# Fitting an antibody to a ribbon-helix-helix antitoxin

How can one binder suit a surface where greasy side chains, polar amides and opposite charges lie close together? This site, on a ribbon-helix-helix antitoxin from Corynebacterium, mixes all three across its helices and loops, beside a stretch rich in lysine, arginine and proline.

Target sequence: MPRKSVPLRIDPAVYNAIAAWANQEMRSVNAQIEVMLRENLRKAGRLPKDTGEIPKRGRPKNPKSQT

Starting antibody Fv: VH: EVKLVESGGGLVKPGGSLKLSCTASGIIFRMSGMSWVRQIPEKRLEWVASIRYDGAINYPDSVKGRFTISRDNVRNILYLQMSSLRSEDTALYYCARGIIPDYWGQGTLVTVSS VL: DIVMTQAAFSNPVTLGTSASISCRSTKSLVDSKGKTNLYWYLQKPGQSPQLLIYQASNLQSGVPDRFSSSGSGTDFTLRISRVEAEDVGVYYCAQLVEFPMTFGGGTKLEIK

HC and LC mark the antibody's heavy and light chains, each numbered sequentially, and residues without a prefix belong to the target. Each mutant is built on the incumbent, the best design so far. All structures and binding outcomes here are computed, not measured.

## 1. HC R30L and HC G33V

Is the mutant with HC R30L and HC G33V a downgrade from the starting design?

Yes, a predicted downgrade. Originally, HC R30 forms a salt bridge with E39, and the HC G33 backbone hydrogen-bonds to E25. The mutant cannot be placed reliably. Lost charge or crowding by valine could be responsible.

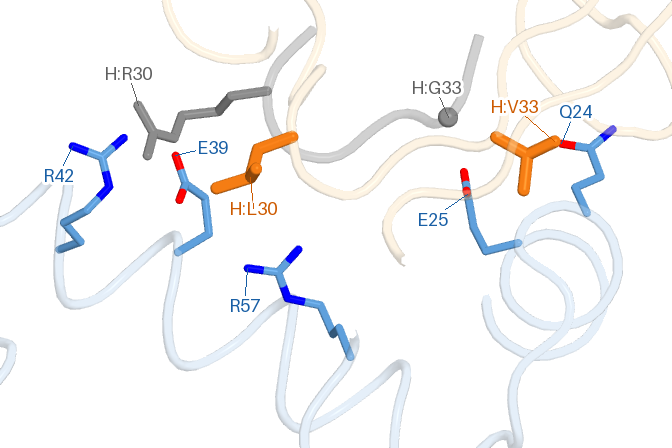
HC G33V and HC R30L near E25, E39 and R42, with old side chains gray, new ones orange and target residues blue. Throughout, dashed lines are the polar contacts of just the one model drawn; a bond that most other predictions lack is treated as absent in the text.

## 2. LC F99W

Does LC F99W reduce binding to the target?

No, it increases predicted binding. The CDR-L3 phenylalanine only grazes M26, whereas tryptophan rests on P60 and makes a backbone hydrogen bond with K61. HC D54 also gains a salt bridge with R59. The broader ring plausibly suits proline, and this mutant becomes the incumbent.

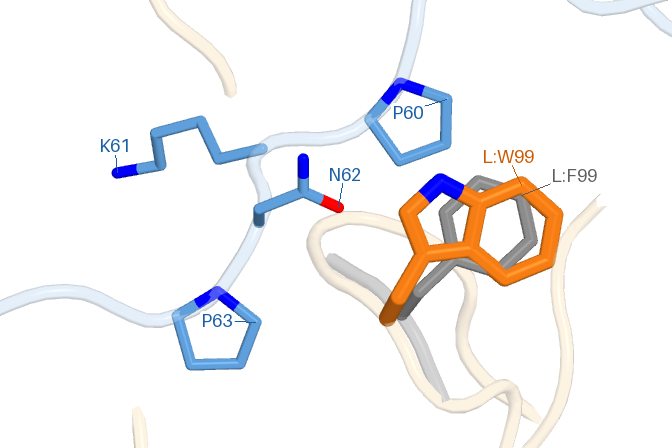
LC F99W near P60 and K61, with the old binder laid onto the new pose.

## 3. HC R30L and HC G98Y

How does affinity change with HC R30L and HC G98Y?

Predicted affinity falls. Where glycine hardly reaches the target, tyrosine hydrogen-bonds to W21 and lies against W21, Q24 and E25. However, leucine gives up the arginine's contacts, the pose shifts, and HC M31 leaves W21 and M36. These losses may outweigh the gains.

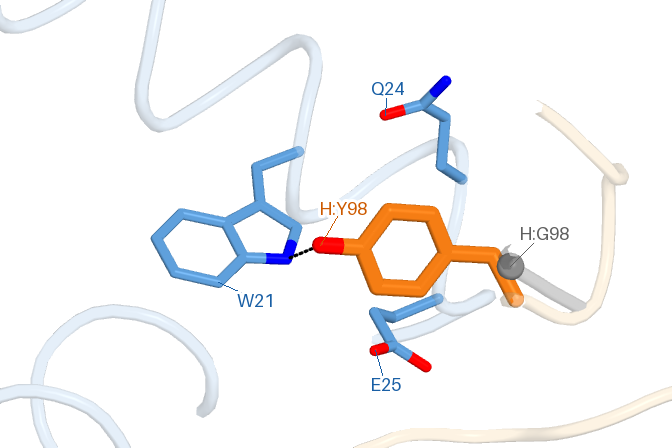
HC G98Y beside W21, Q24 and E25.

## 4. HC I100P

Where does HC I100P land relative to the incumbent?

Far below it in predicted binding, with no dependable pose. In CDR-H3, isoleucine touches Q24 and M26 and shares a backbone hydrogen bond with Q24. Proline lacks an amide hydrogen and constrains the loop, so it probably disrupts this pairing.

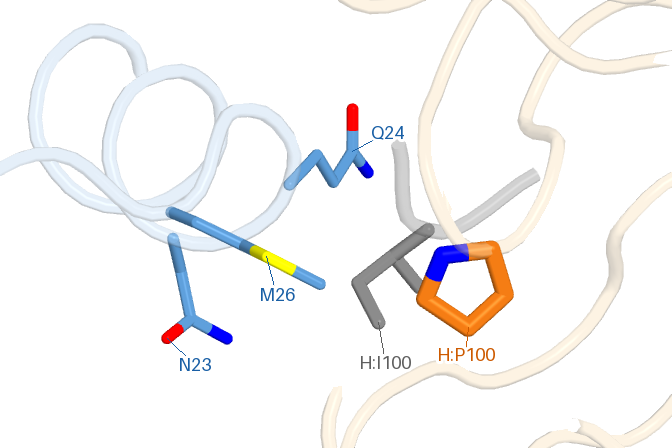
HC I100P near N23, Q24 and M26.

## 5. HC Y53I and LC E98W

Do HC Y53I and LC E98W loosen the antibody's hold?

No, the predicted hold is about the same. Isoleucine keeps tyrosine's contacts with R27 and V35. Tryptophan trades glutamate's contact with K61 for P63, K64 and S65, while neighboring backbone bonds to K61 disappear. The effects may cancel, and neither substitution is kept.

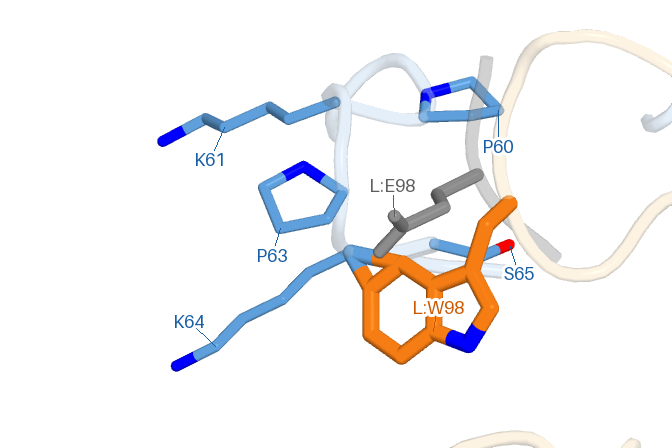
LC E98W near K61, P63, K64 and S65.

## 6. HC S32T

Is HC S32T bad news for binding?

No, the prediction is neutral, and serine stays. This CDR-H1 serine only brushes E25, and threonine merely skims W21 and E25. An extra methyl group seems too small to matter.

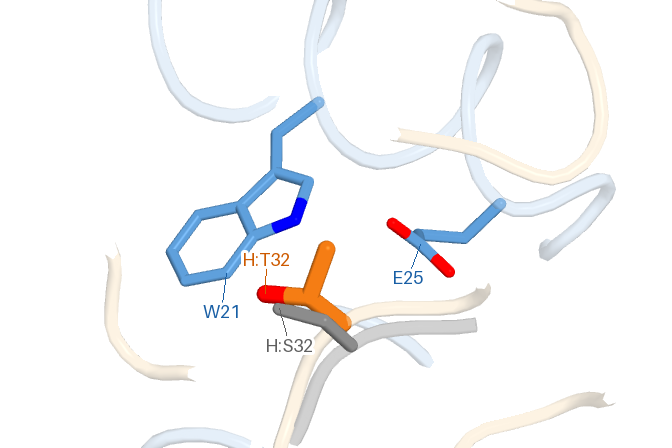
HC S32T beside W21 and E25.

## 7. HC R52Y

Should HC R52Y be considered a downgrade?

No, it is a predicted upgrade and the new incumbent. The CDR-H2 arginine hydrogen-bonds to the E25 and M26 backbones but sits against the equally positive R59. Tyrosine keeps the R59 packing without the repulsion, which may explain the gain. Elsewhere, LC D1 pairs with K64, while HC R30 loses its salt bridge.

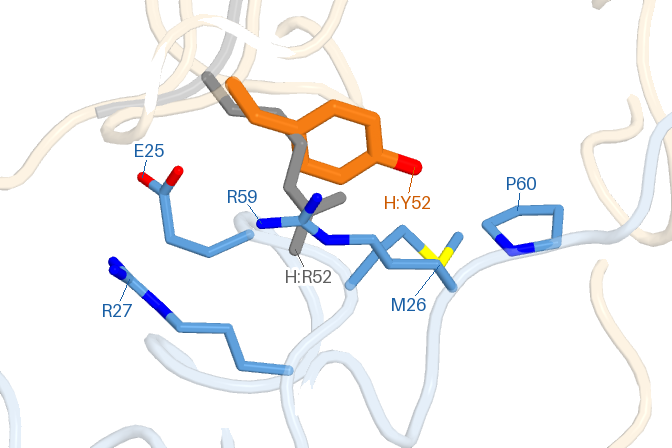
HC R52Y near E25, M26 and R59.

## 8. HC D54N

Does HC D54N reduce binding?

Yes, it reduces predicted binding. The salt bridge with R59 becomes a hydrogen bond, and LC D1 loses its bridge to K64. Asparagine is close to aspartate in size, so the negative charge is probably what counts.

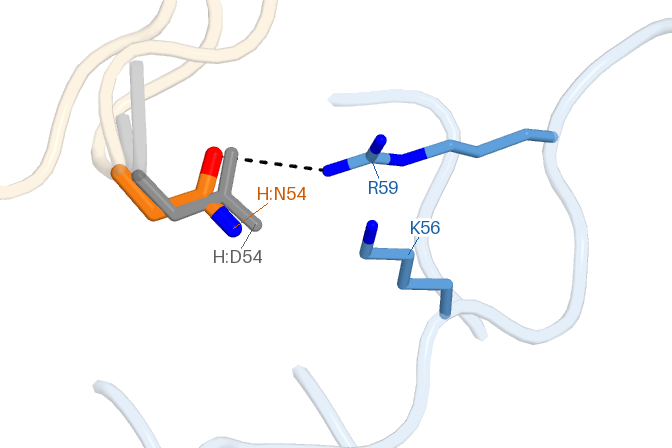
HC D54N beside K56 and R59.

## 9. LC Y54N

What happens to affinity with LC Y54N?

Predicted affinity holds steady, and the incumbent stays. The framework tyrosine leans on A20 and N23, which asparagine scarcely reaches. That packing may be dispensable, or the return of the bridge between HC R30 and E39 may compensate.

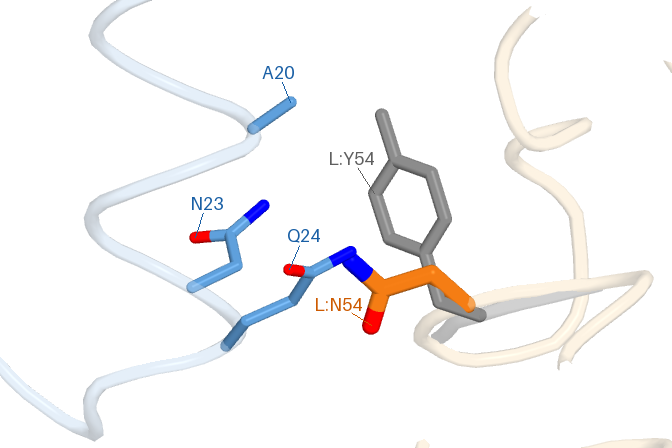
LC Y54N near A20, N23 and Q24.

## 10. LC L96I

Where does LC L96I stand against the incumbent?

Below it in predicted binding. Both isomers contact M26 and P60 from CDR-L3, and HC I100 even gains a contact with N23. The contacts do not explain the decline.

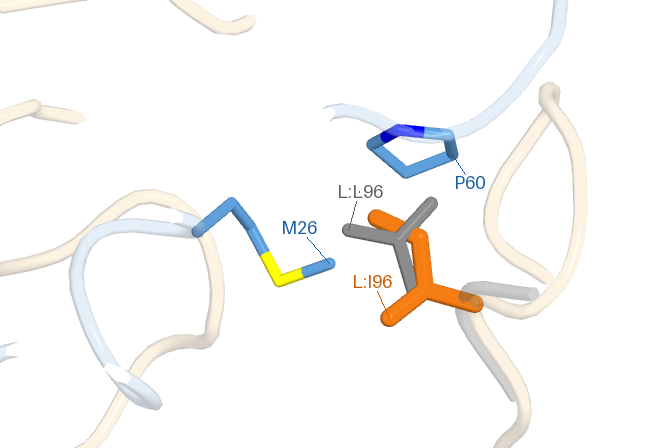
LC L96I beside M26 and P60.

## 11. HC S32A

Does HC S32A weaken the hold on the target?

No, the modelled hold is essentially unaffected, and alanine is not adopted. Like serine, it only grazes E25, suggesting that the hydroxyl contributes little.

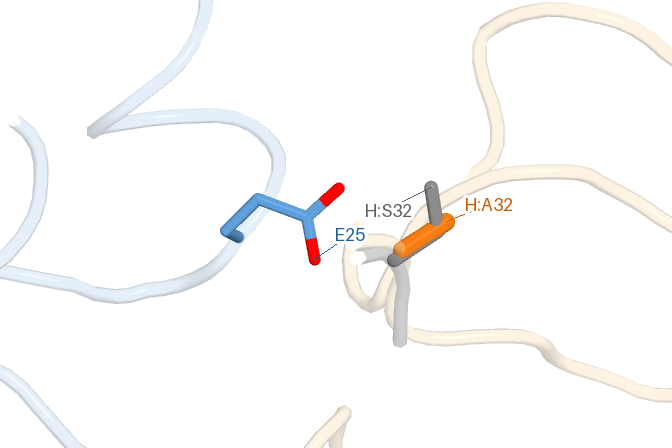
HC S32A beside E25.

## 12. HC M31Q and HC D54Y

Are HC M31Q and HC D54Y bad news for binding?

Yes, predicted binding suffers badly. Glutamine loses methionine's contact with M36 and puts a polar amide against W21 and V35. Tyrosine touches K56 and hydrogen-bonds to R59 but forfeits aspartate's salt bridge. Either substitution could be costly.

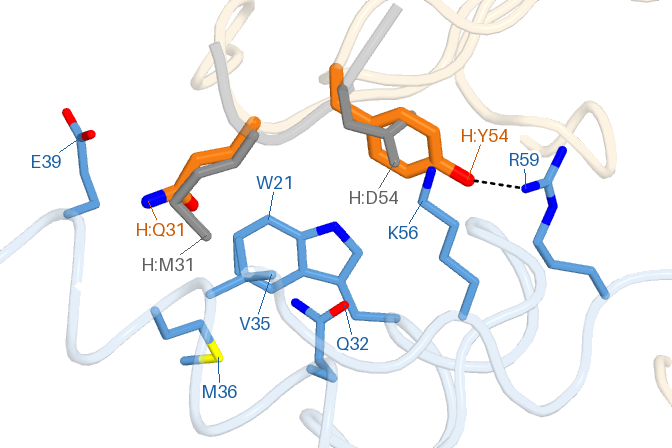
HC M31Q and HC D54Y with W21, V35, M36, K56 and R59.

## 13. LC Y39R

Is LC Y39R a step down from the incumbent?

Yes, a predicted step down. The CDR-L1 tyrosine lightly touches N23 and M26. Arginine gains a hydrogen bond to N23, but LC Q55 loses its own, so the mutant may be accommodating a charge for no net gain in bonding.

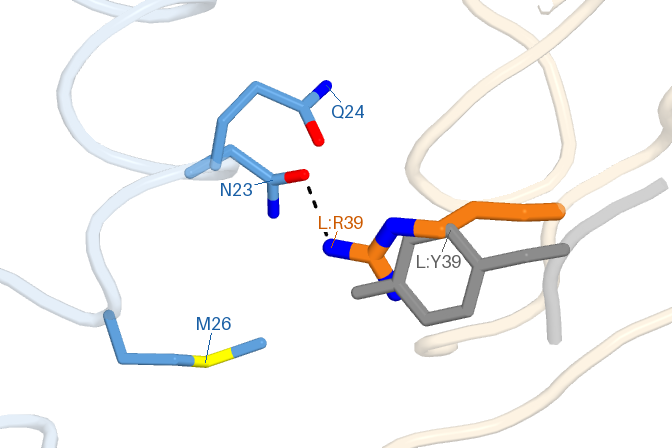
LC Y39R near N23, Q24 and M26.

## 14. HC M31I and HC S32F

Do HC M31I and HC S32F reduce binding?

No, they increase predicted binding, and both are carried forward. Isoleucine keeps methionine's contacts except M36, including the backbone bond to R27. Phenylalanine settles against W21, where serine offered no packing. Aromatic contact is a plausible benefit, though this mutant cannot separate the two substitutions.

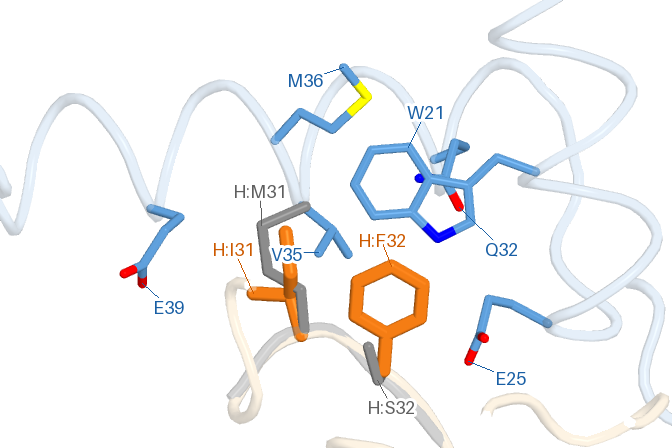
HC M31I and HC S32F near W21, V35, M36 and E39.

## 15. HC Y53K and HC I99V

How does affinity respond to HC Y53K and HC I99V?

Predicted affinity falls. Lysine still touches V35, and valine preserves isoleucine's contacts with Q24, E25 and M26, although LC Q60 loses a hydrogen bond to Q24. A charge beside nonpolar V35 or looser packing by valine could contribute.

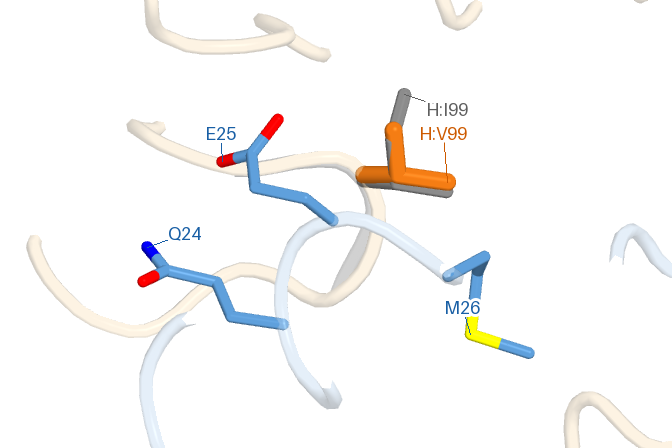
HC I99V beside Q24, E25 and M26.

## 16. HC F32L

Where does HC F32L land relative to the incumbent?

Below it in predicted binding. Leucine also meets W21, but HC R30 loses its packing against E39. With HC I31 unchanged, this comparison suggests that the aromatic ring offers something leucine's smaller surface does not.

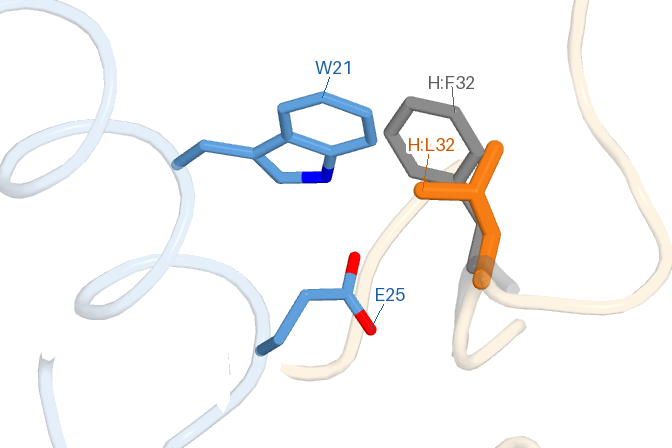
HC F32L beside W21 and E25.

## 17. HC G33L and HC D54A

Do HC G33L and HC D54A loosen the hold?

Yes, the predicted hold is greatly reduced, and no trustworthy pose emerges. Leucine may crowd the spot where glycine's backbone bonds to E25, while alanine cannot reproduce aspartate's salt bridges with K56 and R59.

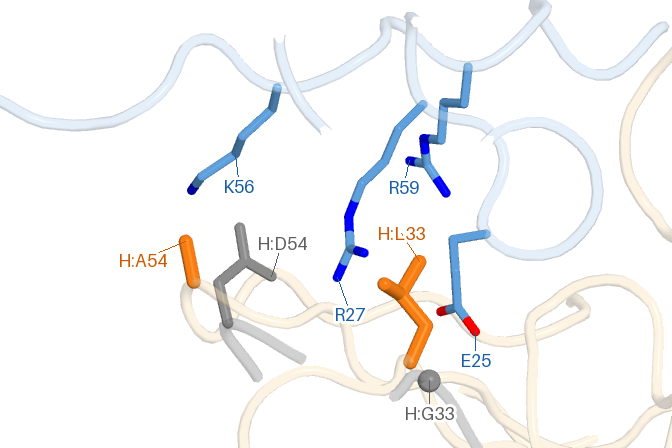
HC G33L and HC D54A with E25, K56 and R59.

## 18. HC R30Y and HC Y53F

Do HC R30Y and HC Y53F spell trouble for binding?

Yes, predicted binding drops sharply. HC Y30 retains packing against E39 and R42 and hydrogen-bonds to R42, but arginine's bridge to E39 is gone. HC F53 keeps V35 and adds R27. The lost charge or hydroxyl may matter, but the contacts hardly explain so large a fall.

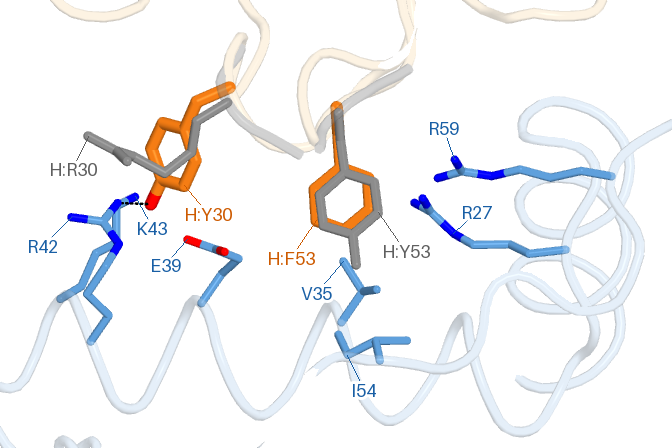
HC Y53F and HC R30Y with R27, V35, E39 and R42.

## What this target wants

The best design carries HC M31I, HC S32F, HC R52Y and LC F99W. Its interface is confidently modelled, and its predicted binding is far better than the starting design's.

Final sequence: VH: EVKLVESGGGLVKPGGSLKLSCTASGIIFRIFGMSWVRQIPEKRLEWVASIYYDGAINYPDSVKGRFTISRDNVRNILYLQMSSLRSEDTALYYCARGIIPDYWGQGTLVTVSS VL: DIVMTQAAFSNPVTLGTSASISCRSTKSLVDSKGKTNLYWYLQKPGQSPQLLIYQASNLQSGVPDRFSSSGSGTDFTLRISRVEAEDVGVYYCAQLVEWPMTFGGGTKLEIK

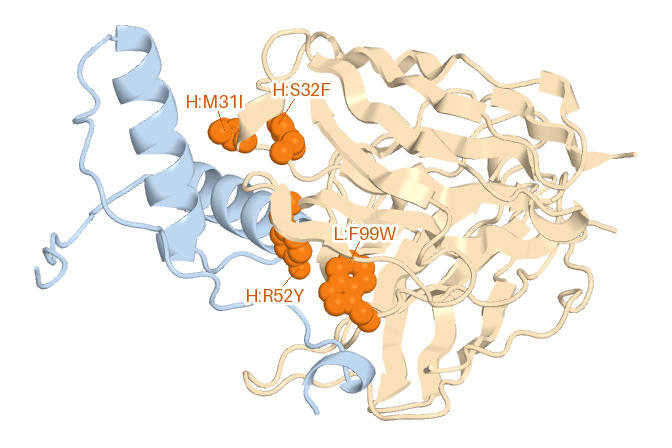
The final complex, with the target pale blue, the binder pale orange and side chains that differ from the start as orange spheres.

Around W21 and V35, the predictions favor nonpolar packing, with isoleucine at HC 31 alongside phenylalanine at HC 32. They also favor keeping the backbone bonds from HC G33 to E25 and from HC I99 and HC I100 to Q24. Arginine remains the safest choice at HC 30, facing E39, although it is never replaced alone and its salt bridge comes and goes.

Along the basic, proline-rich stretch, the predictions favor a negative charge at HC 54, an uncharged aromatic at HC 52, tryptophan at LC 99 against P60, and leucine at LC 96 against M26 and P60.

They disfavor proline at HC 100, arginine at HC 52 or LC 39, and loss of the HC 54 charge. Bulk at HC 33 also looks risky, on the evidence of paired substitutions. Added contacts alone do not ensure better predicted binding, especially when they displace existing ones.